# Reading an antibody interface on ribonuclease P protein

Target, the ribonuclease P protein component from Chitinophagaceae: MIKATLNKTERLKSRKIIDALFKEGRGVSSFPIRITYRILPATDHTLQAGFTASSRTFKRAVHRNRIKRLLREAYRHQKADLLTVLESSGIKLAIFIIFTGKELPDYAIVEEKMKSALRKLKEQLINPGKAKA

Starting antibody Fv: VH: DVQLQESGPSLVKPSQTLSLTCSVTGDPKPVPLLSWIRKFPGNRLEYMGYVYNKNIPDYNPSLKSRISITRDTSKNQYYLDLNSVTTEDTATYYCANVQLGYWGQGTLVTVSA VL: DIVLTQSPATLSVTPGNSVSLSCRASQSVDLDIHWYQQKSHESPRLLIKATSKRLSGIPSRFSGSGSGTDFTLSINSVETEDFGMYFCQQSYDVTVTFGGGTKLEIK

The predicted pose of the binder on its target:
Amino acid sequence: MIKATLNKTERLKSRKIIDALFKEGRGVSSFPIRITYRILPATDHTLQAGFTASSRTFKRAVHRNRIKRLLREAYRHQKADLLTVLESSGIKLAIFIIFTGKELPDYAIVEEKMKSALRKLKEQLINPGKAKA
Amino acid sequence: DVQLQESGPSLVKPSQTLSLTCSVTGDPKPVPLLSWIRKFPGNRLEYMGYVYNKNIPDYNPSLKSRISITRDTSKNQYYLDLNSVTTEDTATYYCANVQLGYWGQGTLVTVSA
Amino acid sequence: DIVLTQSPATLSVTPGNSVSLSCRASQSVDLDIHWYQQKSHESPRLLIKATSKRLSGIPSRFSGSGSGTDFTLSINSVETEDFGMYFCQQSYDVTVTFGGGTKLEIK
Repeated sequence: MIKATLNKTERLKSRKIIDALFKEGRGVSSFPIRITYRILPATDHTLQAGFTASSRTFKRAVHRNRIKRLLREAYRHQKADLLTVLESSGIKLAIFIIFTGKELPDYAIVEEKMKSALRKLKEQLINPGKAKA
Repeated sequence: DVQLQESGPSLVKPSQTLSLTCSVTGDPKPVPLLSWIRKFPGNRLEYMGYVYNKNIPDYNPSLKSRISITRDTSKNQYYLDLNSVTTEDTATYYCANVQLGYWGQGTLVTVSA
Repeated sequence: DIVLTQSPATLSVTPGNSVSLSCRASQSVDLDIHWYQQKSHESPRLLIKATSKRLSGIPSRFSGSGSGTDFTLSINSVETEDFGMYFCQQSYDVTVTFGGGTKLEIK
């Protein structure tokens, strides 16, 4: 039985890590979702995630918050396979999940593209030579 | 049991490139993330960076313009290159997996004219 | 960078007595403090990760505590094999940093 929770320790809180993810993080994309990531060499937290939508694209906070909720919900339900890869690989990861679309999405699109983006991320972590640098 | 061992020159001239090798032996499981750390005279430790597999590196910003960490998967070896060294780079250099607590024995590199 | 300040710089103790080593962070590092022992001419040995999680094979006389900015390594009944350098390390920030160390020496 898969547990689809997202507790406080799994949420990315460090501003310094968030800033690094936007400036120098590697990434994967499945439009309208981009995931940036950074391997953290010594933390005890296996996986930390943050979620965002552009205030330049979505000027109303209610729209940005809806997008973030859709991202969190889709991630929460689909993160288990990524956690398994991280544990078997012996690495810890910080990720930031970014909505890059211009229109408010429905959950079905977010769910589908989250699945694709997470699959691409797992592939980069297992087979990094296949991913674009 | 995993064993890490550093090798390379013990003396390097200023402005040259310091090049070290970390060899991984023992336990057949690969060491997926390998870090380099150095200890200066006076016991100050500095984390230099890591490579995950062969093509996902991350470097301490203070060294980012001068450092390269790479892996040769066929030899199960990792490499540190530090360009344009000065006497301030004199230190004992360790390779390590800090997550699991495996460290090499260290190698002293002196940078002197 | 997050600065880790260890105190005292040197701690002299008679075997059998207990000691506490301090590590203070310049900002909160949550629980992401790790403790190492390094004896003369040896590599660092990880004792405790994530503040209080003792690694397999580390004697129970070693324990860690703290949170946020203030952390302590405690050694109950110091043995002669325990003398050497002790370092704390934080992994909360993107840049890993180490404390300056505490030398534990025989009194």

The site centres on target R38–D44, a strand running into a loop. Around it lie S14, K16, I17, R26, I91, K92 and the L125–P128 stretch. Numbering is sequential along each chain, not by an antibody scheme. All structures and binding outcomes here are computed; none was measured.

## Round 1: heavy-chain L33→Q / light-chain S91→Y / Y92→F

Do these replacements reduce predicted binding?

Prediction: Yes, sharply. No reliable pose emerges. Heavy-chain L33 had rested against target P41 and I91, light-chain S91 had hydrogen-bonded to the target backbone at A42 and T43, and light-chain Y92 had touched target S14. Polar glutamine may suit the hydrophobic patch poorly, or tyrosine may crowd the loop.

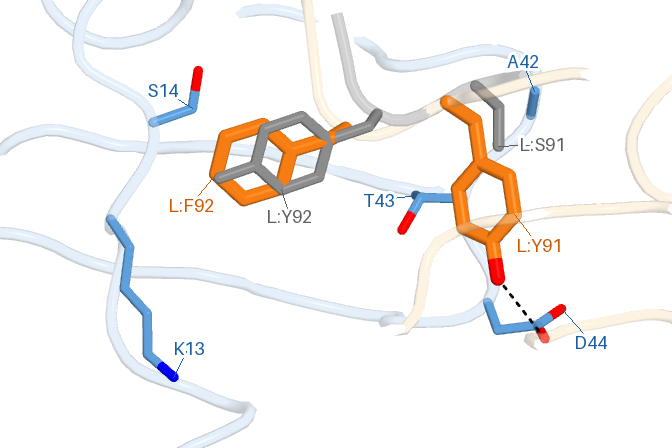
Light-chain S91→Y / Y92→F near target S14, A42 and T43, with old side chains gray, new ones orange and target residues blue. Here and below, any dashes link polar atoms that lie close in one sampled model; only those that persist from model to model count as bonds in the text.

## Round 2: heavy-chain Y50→K / light-chain S91→K

How would this variant be expected to fare against the running best?

Prediction: Likely far worse. The model cannot place it with confidence. Heavy-chain Y50 had covered target I39 and P41 and hydrogen-bonded to the I39 backbone. Lysine lacks that ring, and either replacement could bury a charge.

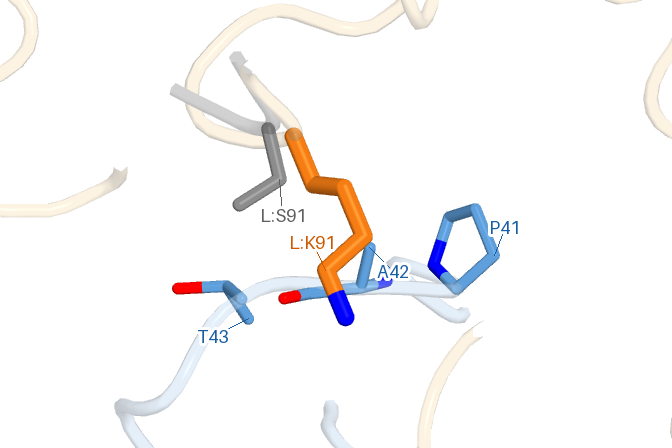
Light-chain S91→K, laid onto the earlier pose, beside target P41, A42 and T43.

## Round 3: heavy-chain Y50→L / D58→V / light-chain Y92→L

Is the binder predicted to attach better after these replacements?

Prediction: No, less well. Heavy-chain L50 keeps target P41 but loses I39, including the hydrogen bond. Heavy-chain V58 meets target I39 and P41 but gives up the salt bridge to R38. Light-chain L92 leaves target S14 and only grazes I17. The pose moves, and backbone bonds to target A42 and P128 disappear. Hydrophobic contact seems a poor substitute for these polar links.

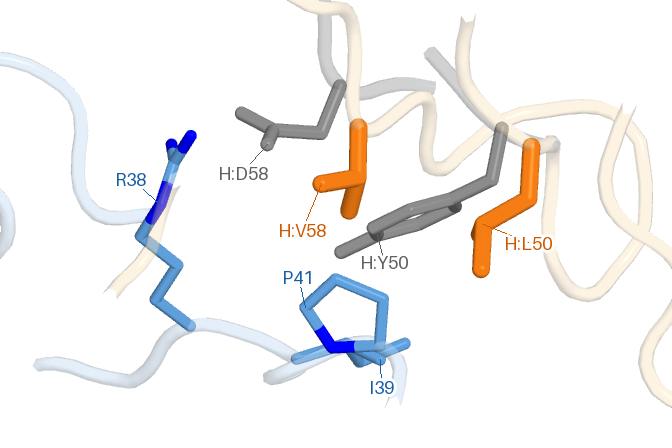
Heavy-chain Y50→L / D58→V with target R38, I39 and P41.

## Round 4: heavy-chain Y50→L / Q99→Y

Is this variant worth ordering: is its predicted binding better or worse than the running best?

Prediction: Much worse. No dependable complex forms in the model. Leucine again removes the heavy-chain Y50 hydroxyl, while a rigid ring replaces heavy-chain Q99, which lay against target K92. Either could contribute.

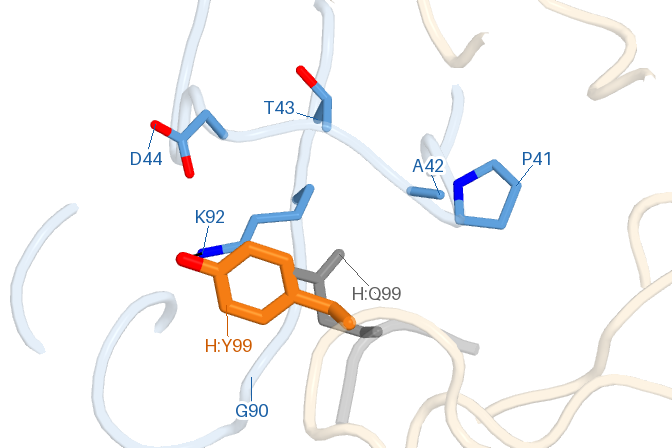
Heavy-chain Q99→Y near target P41, A42 and K92.

## Round 5: heavy-chain Y50→H / Y52→E / light-chain Y92→F

If we make these replacements, do we lose predicted affinity?

Prediction: Yes, it falls steeply. The placement becomes uncertain. Heavy-chain Y52 had contacted target I39, I91 and L125 and hydrogen-bonded to the L125 backbone. Glutamate is probably ill suited to these nonpolar neighbours, and histidine at heavy-chain 50 may fall short of tyrosine's reach.

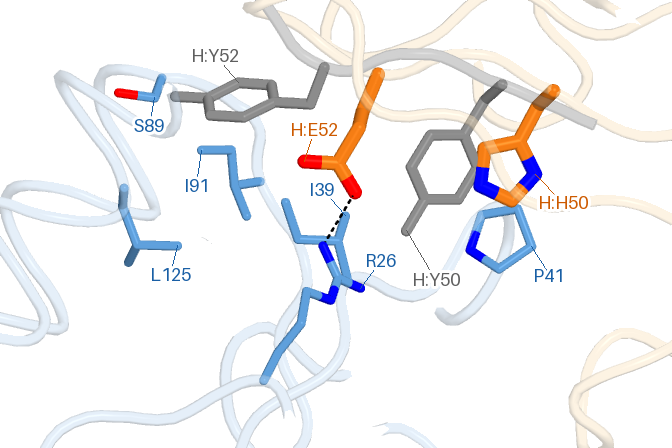
Heavy-chain Y50→H / Y52→E among target I39, P41, I91 and L125.

## Round 6: heavy-chain Y50→L / D58→Y

Claim: this variant is predicted to outbind the running best. Agree or disagree?

Prediction: Disagree; it binds far worse. No convincing pose remains. As in round 3, the side chains that bonded to target I39 and R38 are both removed. The larger drop might reflect tyrosine's bulk at heavy-chain 58, though light-chain 92 also differs between these rounds.

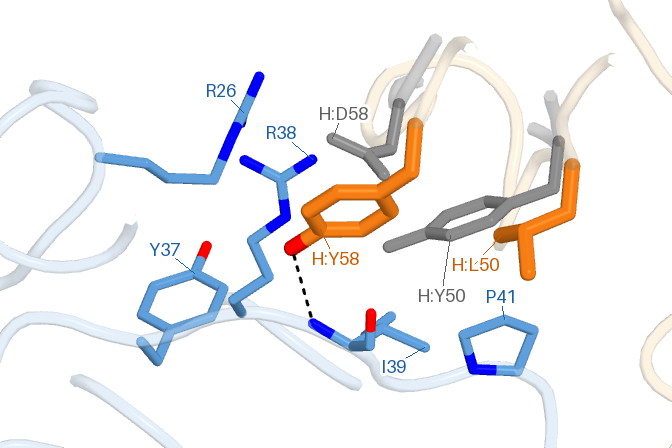
Heavy-chain Y50→L / D58→Y beside target R38, I39 and P41.

## Round 7: heavy-chain Y50→T / N55→I / I56→L

Does this combination weaken modelled binding?

Prediction: Yes, greatly. The model settles on no trustworthy arrangement. Heavy-chain N55 had hydrogen-bonded to the target P128 backbone, which an isoleucine side chain cannot do, and heavy-chain I56 had touched target R26 and P128. Threonine at heavy-chain 50 keeps a hydroxyl but is probably too short to stand in for tyrosine.

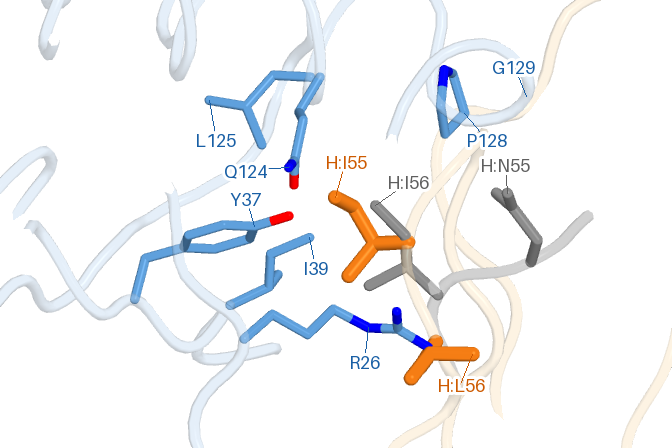
Heavy-chain N55→I / I56→L, laid onto the earlier pose, near target R26 and P128.

## Round 8: heavy-chain Y50→N / Y52→Q / P57→I

Were the binder to carry these, how would its prediction compare with the running best?

Prediction: Likely much worse. Its position on the target is unresolved. Amides can hydrogen-bond, but they lack the broad rings that covered target I39, P41 and I91. Heavy-chain P57 had only brushed target R26, so the tyrosines are the likelier cause.

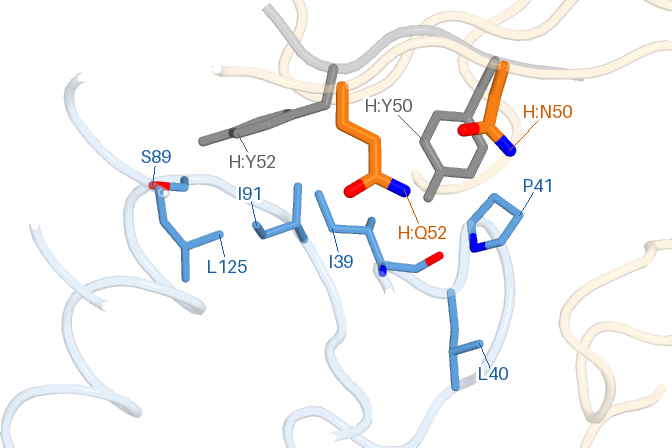
Heavy-chain Y50→N / Y52→Q, laid onto the earlier pose, around target I39, P41 and I91.

## Round 9: heavy-chain N53→L / light-chain D32→P / A50→K

Could you say whether these replacements improve predicted attachment?

Prediction: No, it attaches less well. Heavy-chain 53 loses target P128, as does heavy-chain N55. Light-chain P32 cannot keep aspartate's hydrogen bond to target T43 and only skims D44. Light-chain K50 touches target D44, as alanine did, without forming a salt bridge. A new bridge from light-chain D1 to target K16 apparently does not compensate.

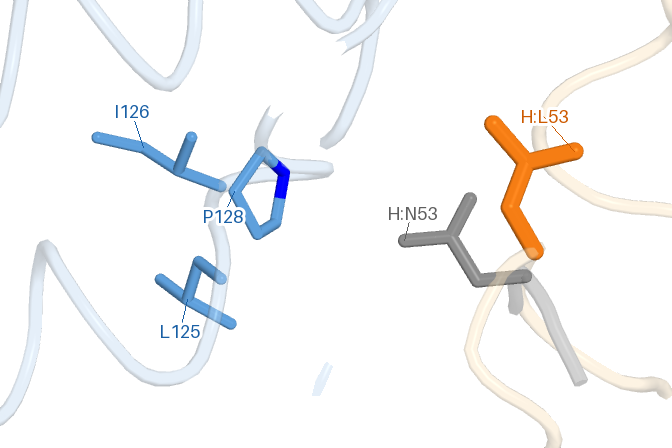
Heavy-chain N53→L near target L125, I126 and P128.

## Round 10: light-chain L31→D / S91→A

Before ordering this variant, should we expect better or worse binding than the running best?

Prediction: Better; binding improves. Light-chain L31 had no lasting contact, whereas D31 hydrogen-bonds to target H45. Light-chain A91 gives up serine's backbone bonds but nestles against target A42 and T43. Nearby, light-chain D30 gains a salt bridge to target K13, and light-chain D32 bonds to the target D44 backbone.

Given the tyrosine and lysine variants, small size may matter more than a hydroxyl at light-chain 91, though neither replacement is tested alone. Both carry forward into the new running best.

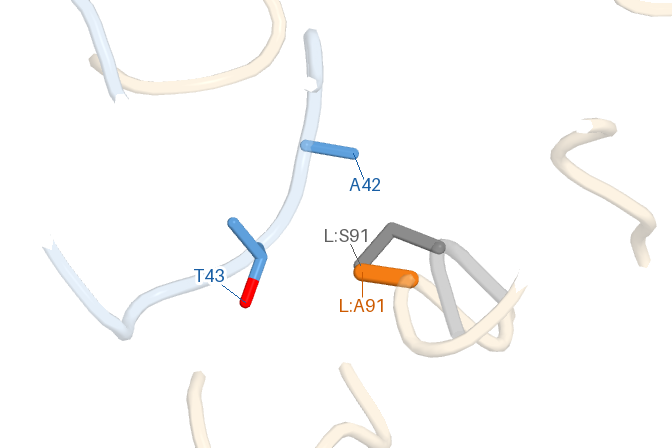
Light-chain S91→A beside target A42 and T43.

## Round 11: heavy-chain K29→I / N53→Y / P57→T

Do these replacements cost predicted affinity?

Prediction: No, we gain it. Heavy-chain N53 touched only target P128, while Y53 spreads across I126, N127 and P128. Heavy-chain Y52 also reaches target N127, and heavy-chain K54 bonds to the target E123 backbone. Heavy-chain T57 loses the backbone bond that P57 made to target R26 in the running best. Heavy-chain 29 makes no steady contact before or after.

The wider coverage is a plausible explanation, but the effects are not separated. All three replacements are kept.

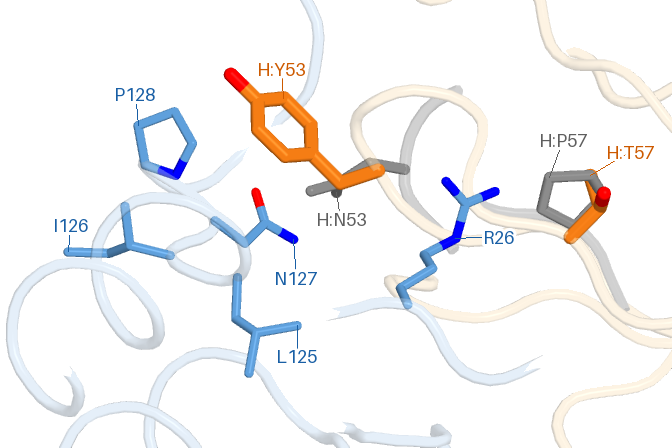
Heavy-chain N53→Y / P57→T with target R26, I126, N127 and P128.

## Round 12: heavy-chain Y53→S / light-chain V94→Y

Claim: this variant is a better predicted binder than the running best. Agree or disagree?

Prediction: Disagree; it is about equal. Heavy-chain S53 retains only target P128, and the heavy-chain K54 bond to target E123 goes. Light-chain Y94 adds target I17 and A20 to valine's contacts with K16 and R38. Loss and gain may cancel, or both may matter little. Neither replacement is kept.

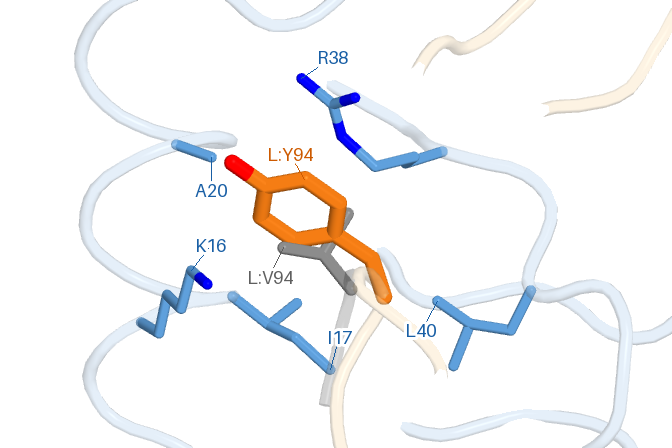
Light-chain V94→Y among target K16, I17, A20 and R38.

## Round 13: light-chain D32→Y / V94→I

Does this pair reduce predicted binding?

Prediction: Yes, it reduces it. Light-chain Y32 bonds to target H45 and Q48 instead of T43 and the D44 backbone. Light-chain D31 loses target H45, and heavy-chain Q99 loses a bond to the target L40 backbone. Light-chain I94 keeps valine's partners, target K16 and R38, so the disturbance around light-chain 32 is the likelier cause.

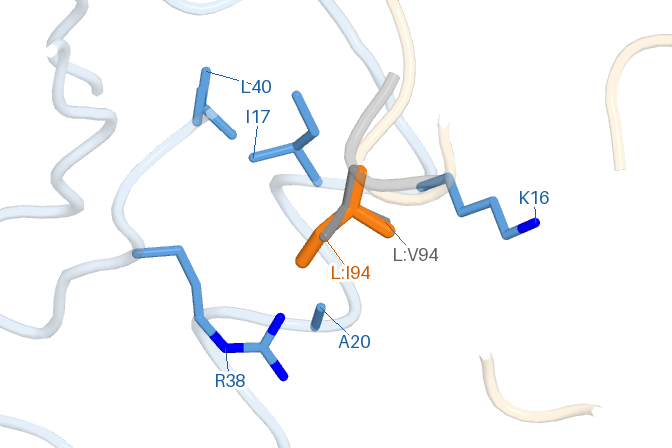
Light-chain V94→I near target K16 and R38.

## Round 14: heavy-chain Y52→N / K54→H

With this pair, how would the binder be expected to compare with the running best?

Prediction: Likely far worse. Heavy-chain N52 scarcely reaches target I39 and loses I91, N127 and the L125 backbone bond. Heavy-chain H54 trades the bond to target E123 for backbone bonds to L125 and I126. Meanwhile heavy-chain L33 loses target I91, and heavy-chain Y53 loses target I126 and N127. The ring at heavy-chain 52 may help seat its neighbours.

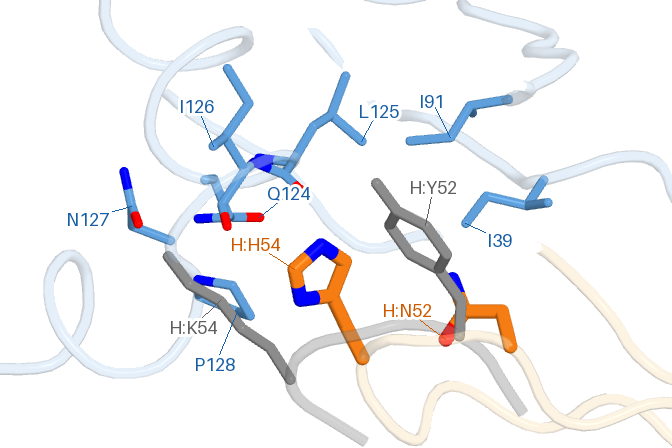
Heavy-chain Y52→N / K54→H near target I39, I91, L125 and I126.

## The resulting design

The overall best comes from round 11 and carries heavy-chain K29→I / N53→Y / P57→T / light-chain L31→D / S91→A. It is predicted to bind far better than the start, with a confidently modelled interface.

Final sequence: VH: DVQLQESGPSLVKPSQTLSLTCSVTGDPIPVPLLSWIRKFPGNRLEYMGYVYYKNITDYNPSLKSRISITRDTSKNQYYLDLNSVTTEDTATYYCANVQLGYWGQGTLVTVSA VL: DIVLTQSPATLSVTPGNSVSLSCRASQSVDDDIHWYQQKSHESPRLLIKATSKRLSGIPSRFSGSGSGTDFTLSINSVETEDFGMYFCQQAYDVTVTFGGGTKLEIK

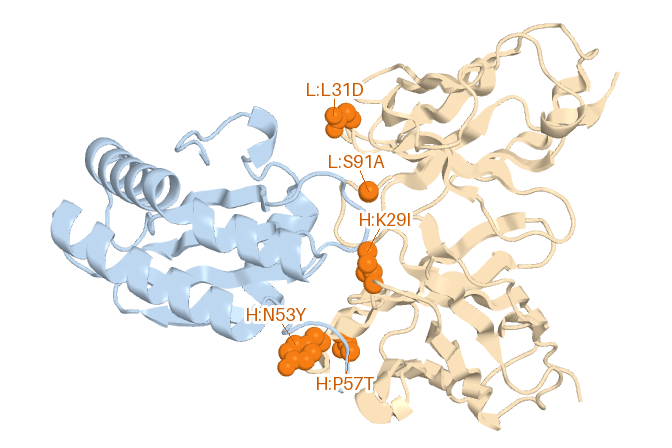
The final complex, with the target pale blue, the binder pale orange and side chains that differ from the start as orange spheres.

## What this target wants

The predictions favor tyrosines at heavy-chain 50 and 52, which combine hydrophobic cover of target I39, P41 and I91 with hydrogen bonds to the backbone. Every variant replacing either fares worse, although each also carries other changes. Heavy-chain L33 shares this patch. Tyrosine at heavy-chain 53 extends it to target I126–P128 but appears less essential.

Along the target's A42–H45 loop, the predictions favor a small residue at light-chain 91 and aspartates at light-chain 31 and 32. Acidic side chains also meet the basic rim: heavy-chain D58 pairs with target R38, light-chain D30 with target K13, and light-chain D93 with target K16.

The modelled results argue against bulk or charge at light-chain 91, proline or tyrosine at light-chain 32, and trading away the central tyrosines or the salt bridge to target R38.